Scientist: An aspartate in an acidic loop sits amid this site on a PAS domain-containing protein from Pseudomonas, and the binder is an antibody Fv.

The target sequence is: MSTALQLLQQIDAAYQRLHGKGIGADVFDGEESGRLDWLHEQAPFALLAHDASADPRFIYVNAAARQAFGYGEEEFIGLPSRLSADADAQADRDAILASVRERGFAQGYAGTRIRKDGSHFRIERGELWQLDEPKGQAALVWAAA

The starting antibody is: VH: EVQLVQSGAEVKKPGASVKVSCKASGYTFTGYYMYWVRQAPGQGLEWIGEIDPSSGSTNFNEKFKSRATLTVDTSTSTAYLELSSLRSEDTAVYYCARSRGTNYWGQGTLVTVSS VL: DIQMTQSPSSLSASVGDRVTITCKASQNVYNMVAWFQQKPGKAPKGLIYSASNLRSGVPSRFSGSGSGTDFTLTISSLQPEDFATYYCQQKFNYPWTFGQGTKVEIK

Modelled complex:
Amino acid sequence: MSTALQLLQQIDAAYQRLHGKGIGADVFDGEESGRLDWLHEQAPFALLAHDASADPRFIYVNAAARQAFGYGEEEFIGLPSRLSADADAQADRDAILASVRERGFAQGYAGTRIRKDGSHFRIERGELWQLDEPKGQAALVWAAA
Amino acid sequence: EVQLVQSGAEVKKPGASVKVSCKASGYTFTGYYMYWVRQAPGQGLEWIGEIDPSSGSTNFNEKFKSRATLTVDTSTSTAYLELSSLRSEDTAVYYCARSRGTNYWGQGTLVTVSS
Amino acid sequence: DIQMTQSPSSLSASVGDRVTITCKASQNVYNMVAWFQQKPGKAPKGLIYSASNLRSGVPSRFSGSGSGTDFTLTISSLQPEDFATYYCQQKFNYPWTFGQGTKVEIK
């Protein structure tokens, strides 16, 4: 199992502790043994996680996140997560991240994000949750057209 | 080994209610969503709604939301669809299905609504 | 509601033919389309999920492709047991709508 899939397994375990089912349980129709691979390679929603450092950096991204934000995997991992939103969206982002630190989970999040090329797109139906191992936060977001 | 066994055919009058059962076996019942689909004679498939057996949480096709109730009995691993205020256009075969893995369907339950 | 429109509504084909069925979504559903086969008097059978993933036990002559709004089910070499009605379904937004079906008949 790759480092990305090992990390995804931990991200999924945190989600399952909160919701009683794994990520994508309502929409994934394959065999359970293929669910993590599907989340990583095929899921239509962006799945991301960042660490708990003073300037959090992305530690996990799936294929949909790479497509939506326009970063390749190597350049996305280690990128400061604040760079995914411009100045106008930072207050919104800061509020939701603080809420997740307090309550462990947030849902129904929507907002504007910025791609590598500087263009804007909306995210919606966002879910965010705390990670204990590794420490950090994970997000599931749908990129709107 | 996974089986979904539905209750038998029903004949109802307009305005009545029907409750269709779906007994699951061969897997952990609470680990999978159960959904319901119907098919009128000679027609296509229509998704009614789904239930998470672990929490009782449901999602419905808005068309049925006011008349359909989905429940589960985890002690018997049985899901139920109840449809009230029946009309002749509710005549259909009703299926339960498990949402994930090998796609398992019940055998179907014919509900006939006639005056 | 997201509409799923199948083409054709029916087709006639011979054993060995390559059969192509299309499904068009009324809005972007990404890859969230499943395909089902149904024979008269039987429950539907799942074939494909997430546009292109073959379910366990489904013969390799079945394949799916597409993303966004346009999706295709292909049977590479039609067999006698493949004469059935085929349905697409989207699982992007509630309700999980089906296409109207495509009946594949023997020529």
């Amino acid at each position: 199992m790759s480092t990305a899939l090992q990390l995804l397994q931990q991200i999924d375990a945190a989600y399952q502790r909160l919701h009683g089912k794994g990520i994508g349980a309502d929409v994934f129709d394959g065999e359970e043994s293929g669910r993590l691979d599907w989340l990583h390679e095929q899921a239509p929603f962006a799945l991301l996680a960042h660490d708990a450092s003073a300037d959090p950096r992305f530690i996990y991204v799936n294929a949909a996140a790479r497509q939506a934000f326009g970063y390749g995997e190597e350049e996305f991992i280690g990128l400061p997560s604040r760079l995914s939103a411009d100045a106008d969206a930072q207050a919104d982002r800061d509020a939701i991240l603080a809420s997740v630190r307090e309550r462990g989970f947030a849902q129904g999040y929507a907002g504007t994000r910025i791609r590598k090329d500087g263009s804007h797109f909306r995210i919606e139906r966002g879910e965010l949750w705390q990670l204990d191992e590794p420490k950090g936060q994970a997000a599931l977001v749908w990129a709107a057209a | 080994e996974v089986q979904l066994v539905q209750s038998g055919a029903e004949v109802k009058k307009p305005g009545a209610s029907v409750k269709v059962s779906c007994k699951a076996s061969g897997y952990t019942f609470t680990g999978y969503y159960m959904y319901w689909v119907r098919q009128a004679p000679g027609q296509g498939l229509e998704w009614i709604g789904e239930i998470d057996p672990s929490s009782g949480s449901t999602n419905f096709n808005e068309k049925f939301k006011s008349r359909a109730t989905l429940t589960v009995d985890t002690s018997t691993s049985t899901a139920y669809l109840e449809l009230s205020s029946l009309r002749s256009e509710d005549t259909a075969v009703y299926y339960c299905a498990r949402s994930r893995g090998t796609n398992y369907w019940g055998q179907g339950t014919l509900v006939t609504v006639s005056s | 509601d997201i509409q799923m429109t199948q083409s054709p509504s029916s087709l006639s084909a011979s054993v060995g033919d390559r059969v192509t069925i299309t499904c068009k979504a009324s809005q972007n559903v990404y890859n969230m389309v499943a395909w089902f086969q149904q024979k008269p008097g039987k429950a539907p059978k799942g074939l494909i999920y997430s546009a292109s993933n073959l379910r366990s036990g489904v013969p390799s002559r079945f394949s799916g492709s597409g993303s966004g709004t346009d999706f295709t089910l292909t049977i590479s070499s039609l067999q006698p047991e493949d004469f059935a009605t085929y349905y697409c379904q989207q699982k992007f937004n509630y309700p999980w709508t089906f296409g109207q079906g495509t009946k594949v008949e023997i020529k």

Colleague: That is target Asp29, numbering sequentially along each chain rather than by an antibody scheme. All structures and binding changes here are computed, and none is confirmed by measurement.

Scientist: One candidate changes heavy-chain tyrosine 33 to isoleucine, arginine 100 to aspartate and threonine 102 to isoleucine, plus light-chain asparagine 53 to glycine. Tyr33 rests on target Lys21 and Asp26, Arg100 pairs with Glu32, Thr102 hydrogen-bonds to Glu31, and Asn53 to Gln42. Is the effect on affinity positive, negative or null?

Colleague: Strongly negative, as predicted against the parent sequence, meaning the best design so far. No reliable pose emerges, and the blame cannot be divided among the changes.

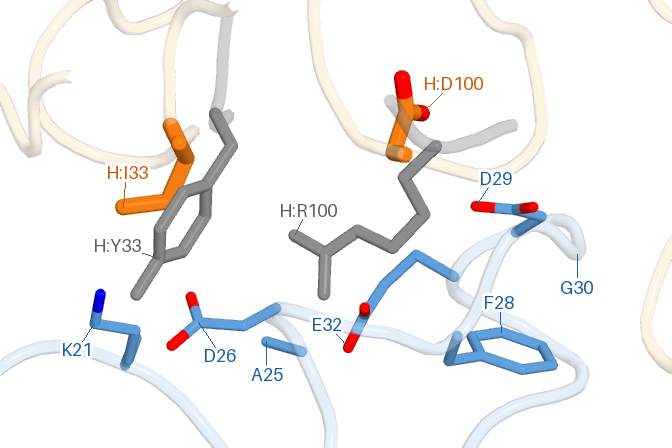
Heavy-chain arginine 100 to aspartate and tyrosine 33 to isoleucine near target Lys21, Asp26 and Glu32, with old side chains gray, new ones orange and target residues blue. Throughout, dashed lines are the polar contacts of just the one model drawn; some don't hold up in repeat predictions, and the text doesn't count them.

Scientist: Take heavy-chain aspartate 52 to glutamate, serine 99 to threonine and threonine 102 to isoleucine, with light-chain tyrosine 49 to aspartate. Asp52 pairs with target Lys21, Ser99 grazes Asp29, Thr102 bonds to Glu31, and Tyr49 lies across Phe28, Asp29 and Gly30. Does this outperform the parent sequence?

Colleague: No, it is predicted to underperform badly, with no dependable placement. Adding negative charge beside an acidic loop may contribute, but no change is isolated.

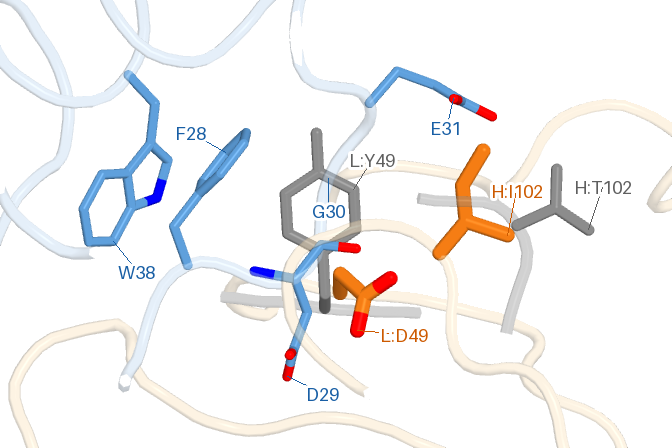
Light-chain tyrosine 49 to aspartate and heavy-chain threonine 102 to isoleucine, overlaid on the earlier pose near target Phe28 through Glu31.

Scientist: Consider heavy-chain glycine 31 to aspartate, with light-chain methionine 32 to tryptophan, tyrosine 49 to glutamine and serine 50 to methionine. Gly31 brushes target Lys21, Met32 nestles against Val27, Trp38 and Pro44, Tyr49 covers the loop, and Ser50 hydrogen-bonds to Trp38. Will the antibody engage more strongly?

Colleague: No, far less strongly in the model, which finds no convincing complex. Larger side chains may crowd target Trp38, though the other changes could matter as much.

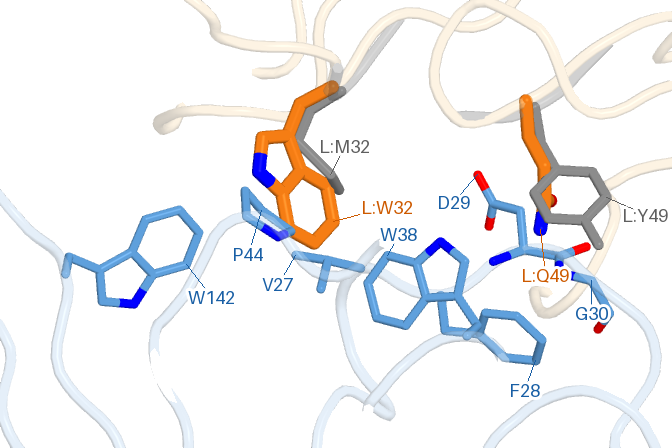
Light-chain methionine 32 to tryptophan and tyrosine 49 to glutamine, overlaid on the earlier pose near target Val27, Phe28, Trp38 and Pro44.

Scientist: Would heavy-chain arginine 100 to aspartate alone make the binder better? This CDR-H3 arginine lies against target Phe28 and Asp29 and forms a salt bridge with Glu32, although positive Arg35 is close.

Colleague: Probably not; predicted binding looks worse. Asp100 only skims the loop. Heavy-chain Gly101 loses its backbone bond to target Asp29, and light-chain Arg55 loses its packing and salt bridge there. A short, negative side chain apparently cannot replace the arginine's reach and charge.

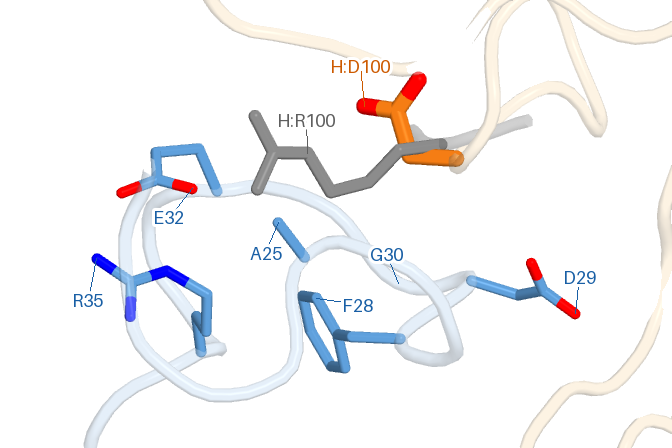
Heavy-chain arginine 100 to aspartate near target Phe28, Asp29, Glu32 and Arg35.

Scientist: What happens with heavy-chain tyrosine 33 to phenylalanine and serine 54 to arginine, plus light-chain asparagine 31 to glutamate and serine 50 to threonine? Tyr33 contacts target Lys21 and Asp26, Ser54 grazes Lys21, Asn31 hydrogen-bonds to the Gln42 backbone, and Ser50 to Trp38.

Colleague: Binding probably deteriorates sharply. The modelled pose is too uncertain to show which change is responsible.

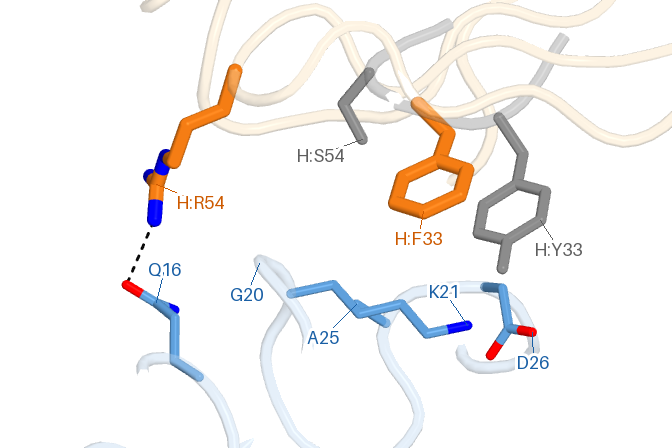
Heavy-chain tyrosine 33 to phenylalanine and serine 54 to arginine near target Gly20, Lys21 and Asp26.

Scientist: Does light-chain tyrosine 49 to proline weaken or strengthen the grip? This framework residue packs against target Phe28, Asp29 and Gly30.

Colleague: It greatly weakens the predicted grip, leaving no trustworthy pose. Proline lacks the broad ring that covers the loop, and may also distort the antibody's backbone.

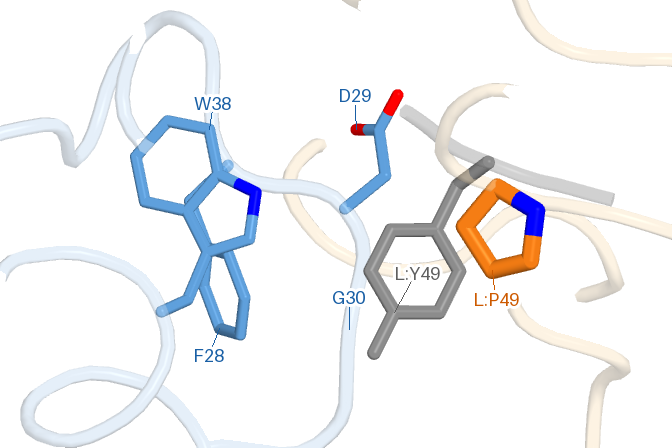
Light-chain tyrosine 49 to proline, overlaid on the earlier pose near target Phe28, Asp29 and Gly30.

Scientist: Light-chain Phe92, in CDR-L3, leans on target Trp142. Is the effect of phenylalanine 92 to leucine positive, negative or null?

Colleague: Essentially null for predicted affinity, so the parent sequence stays. Leucine still packs against Trp142, suggesting that hydrophobic bulk suffices without a ring.

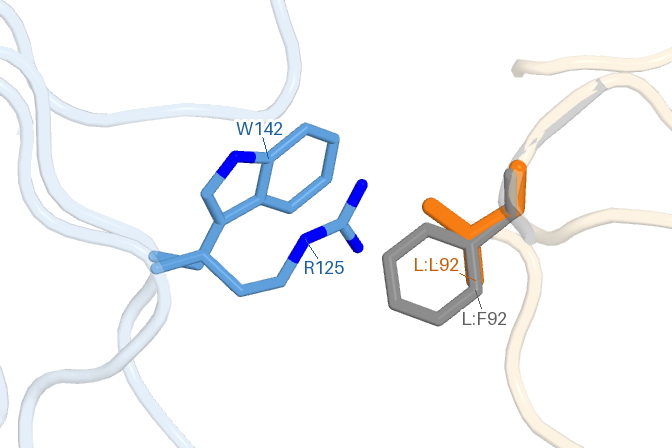
Light-chain phenylalanine 92 to leucine near target Arg125 and Trp142.

Scientist: Does light-chain tyrosine 49 to lysine outperform the parent sequence? The tyrosine's partners include acidic target Asp29.

Colleague: No, it is expected to underperform severely, with no credible docking. Complementary charge seems no substitute for the flat aromatic surface, which every replacement tried here lacks.

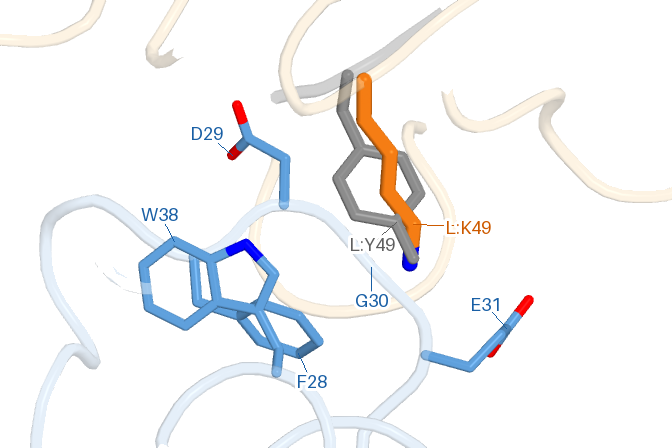
Light-chain tyrosine 49 to lysine, overlaid on the earlier pose near target Phe28 through Glu31.

Scientist: Heavy-chain Ser99, in CDR-H3, only brushes target Asp29. Will serine 99 to proline let the antibody engage more strongly?

Colleague: Yes, more strongly by prediction, and this becomes the parent sequence. Pro99 makes just as little contact, but neighboring Arg100 gains a hydrogen bond to the backbone of target Phe28. Proline may stiffen CDR-H3 in a shape that presents the arginine well.

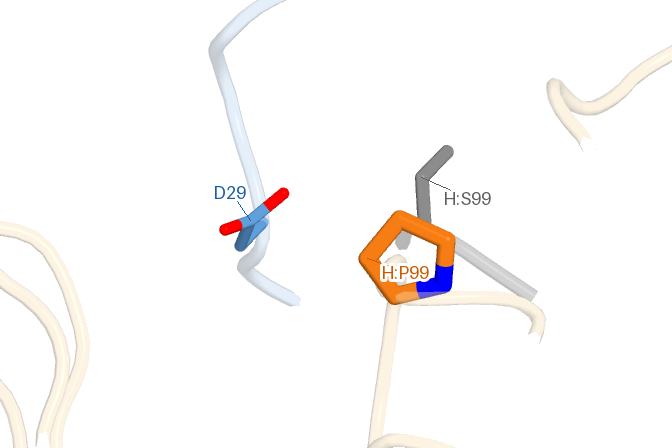
Heavy-chain serine 99 to proline beside target Asp29.

Scientist: Would light-chain asparagine 31 to aspartate make the binder better? This CDR-L1 residue hydrogen-bonds to the backbone of target Gln42.

Colleague: Probably not; it looks far worse, and the model cannot settle on a pose. Asparagine can donate a hydrogen bond to a backbone carbonyl, whereas aspartate ordinarily cannot. That may explain it, and would also apply to the earlier glutamate.

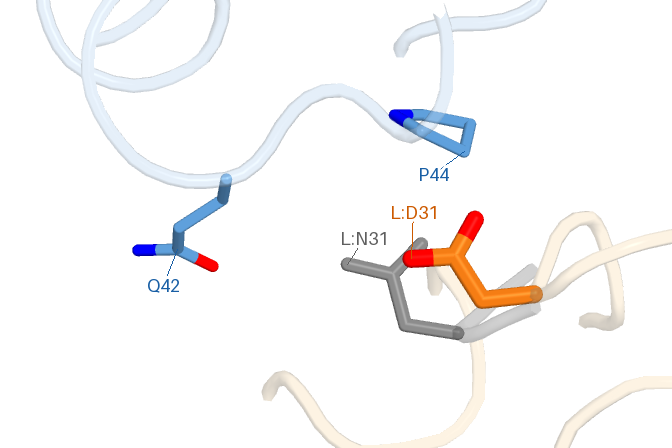
Light-chain asparagine 31 to aspartate near target Gln42 and Pro44.

Scientist: What happens with light-chain tyrosine 30 to phenylalanine? Tyr30 rests on target Pro44 and hydrogen-bonds to the Ala143 backbone.

Colleague: Predicted binding stays about level, and the parent sequence keeps tyrosine. The hydrogen bond disappears while the ring still meets Pro44, so the hydroxyl seems to add little.

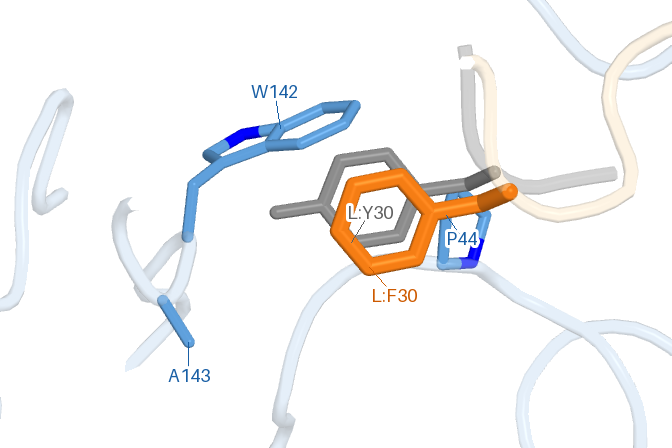
Light-chain tyrosine 30 to phenylalanine near target Pro44, Trp142 and Ala143.

Scientist: Light-chain Tyr94, in CDR-L3, lightly contacts target Asp26. Does tyrosine 94 to leucine weaken or strengthen the grip?

Colleague: It weakens the computed grip. Leucine makes no lasting target contact, although heavy-chain Thr102 regains a hydrogen bond to target Glu31. Tyrosine's length and polar tip may suit Asp26 better, but so faint a contact hardly explains the result.

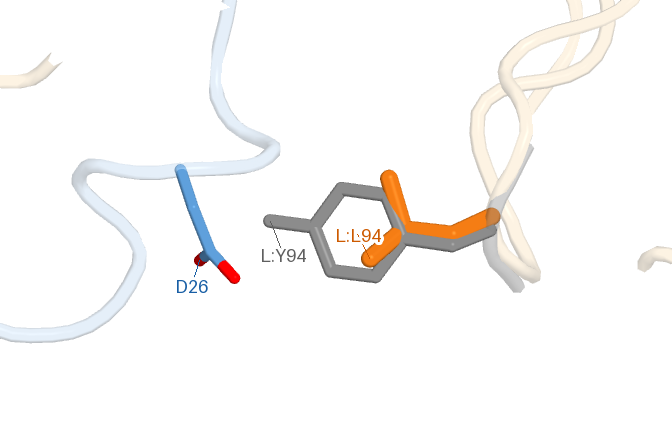
Light-chain tyrosine 94 to leucine near target Asp26.

Scientist: Heavy-chain Arg100 now bonds to the backbone of target Phe28, besides packing on the loop and pairing with Glu32. Is the effect of arginine 100 to glycine positive, negative or null?

Colleague: Negative, by prediction. Gly100 forms a backbone bond to target Asp29, and light-chain Phe92 forms one to Arg125, but the arginine's contacts vanish, as does the bond from heavy-chain Gly101 to Asp29. Since both glycine and aspartate fall short, losing the arginine itself probably matters, beyond any charge repulsion.

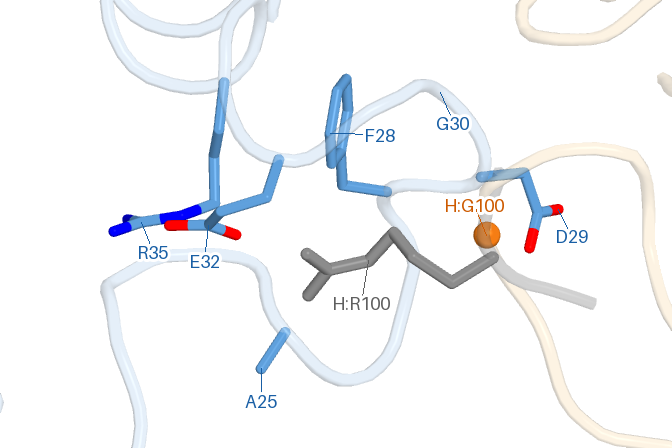
Heavy-chain arginine 100 to glycine near target Phe28, Asp29, Glu32 and Arg35.

Scientist: Heavy-chain Asp52, in CDR-H2, forms a salt bridge with target Lys21. Does aspartate 52 to tryptophan outperform the parent sequence?

Colleague: Yes, it is predicted to outperform, and is carried forward with Pro99. Trp52 packs against target Lys21 and Ala25 and hydrogen-bonds to the Gly20 backbone, while heavy-chain Tyr33 gains a bond to Asp26. Covering the lysine's hydrocarbon stem may be worth more than pairing with its charge.

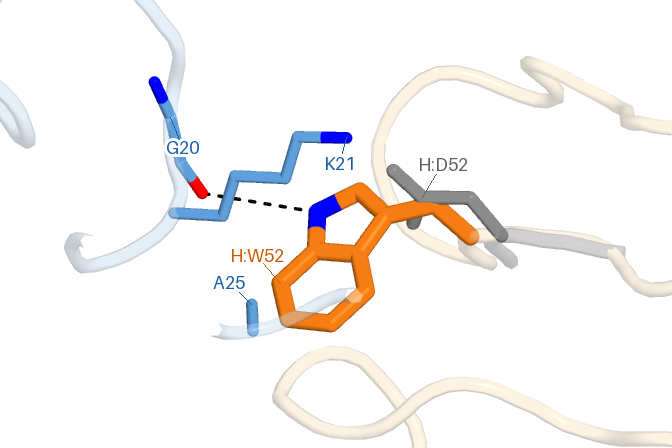
Heavy-chain aspartate 52 to tryptophan near target Gly20, Lys21 and Ala25.

Scientist: Take heavy-chain threonine 102 to arginine and asparagine 103 to serine, with light-chain valine 29 to isoleucine and arginine 55 to lysine. Thr102 now just grazes target Glu31, Asn103 and Val29 have no consistent target contact, and Arg55 has a salt bridge with Asp29 and bonds to its backbone. Will the antibody engage more strongly?

Colleague: Yes, more strongly in the model, and all four changes are kept. Arg102 still only grazes Glu31, Ser103 and Ile29 make no steady contact, and Lys55 keeps the backbone bond without the salt bridge. Light-chain Tyr94 gains a hydrogen bond to target Asp26 as heavy-chain Tyr33 loses its own. Extra positive charge near the acidic loop might help, but the contacts leave the gain unexplained and no change can be singled out.

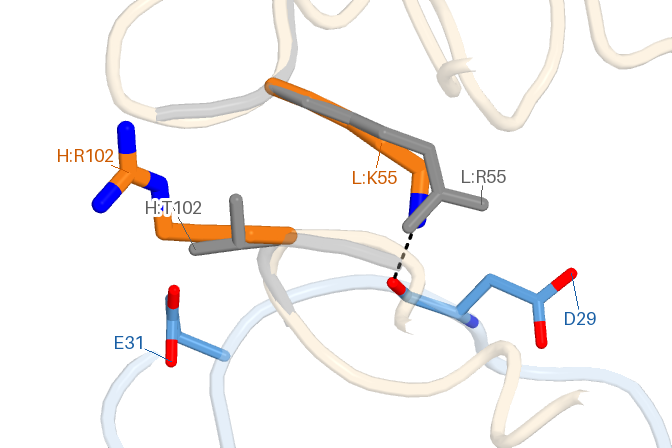
Light-chain arginine 55 to lysine and heavy-chain threonine 102 to arginine near target Asp29 and Glu31.

Scientist: Which design is best overall?

Colleague: That candidate, with heavy-chain Trp52, Pro99, Arg102 and Ser103 and light-chain Ile29 and Lys55. It is predicted to bind far better than the starting antibody, with a confidently modelled interface.

Its sequence is: VH: EVQLVQSGAEVKKPGASVKVSCKASGYTFTGYYMYWVRQAPGQGLEWIGEIWPSSGSTNFNEKFKSRATLTVDTSTSTAYLELSSLRSEDTAVYYCARPRGRSYWGQGTLVTVSS VL: DIQMTQSPSSLSASVGDRVTITCKASQNIYNMVAWFQQKPGKAPKGLIYSASNLKSGVPSRFSGSGSGTDFTLTISSLQPEDFATYYCQQKFNYPWTFGQGTKVEIK

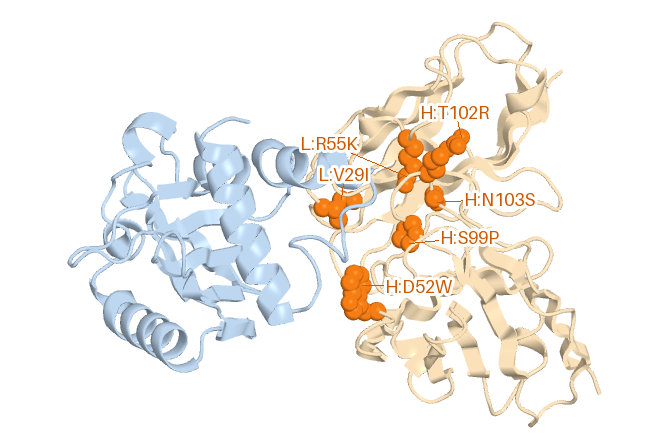
The whole final complex, with the target pale blue, the antibody pale orange and side chains that differ from the start as orange spheres.

Scientist: What does this target want from a binder?

Colleague: The predictions favor close coverage of its acidic loop. Heavy-chain Arg100 reaches target Phe28 and Glu32, with Pro99 before it and Gly101 bonding backbone to backbone. Light-chain Tyr49 supplies an aromatic face, while Lys55 and Lys91 meet target Asp29.

Around that loop, they favor heavy-chain Trp52 against target Lys21 and Ala25, light-chain Asn31 at the Gln42 backbone, and light-chain Tyr94 near Asp26. Light-chain position 30 accepts tyrosine or phenylalanine against Pro44, and position 92 accepts phenylalanine or leucine against Trp142. They disfavor acidic residues at heavy-chain 100 or light-chain 31, and giving up the side chains of heavy-chain Arg100 or light-chain Tyr49 and Tyr94.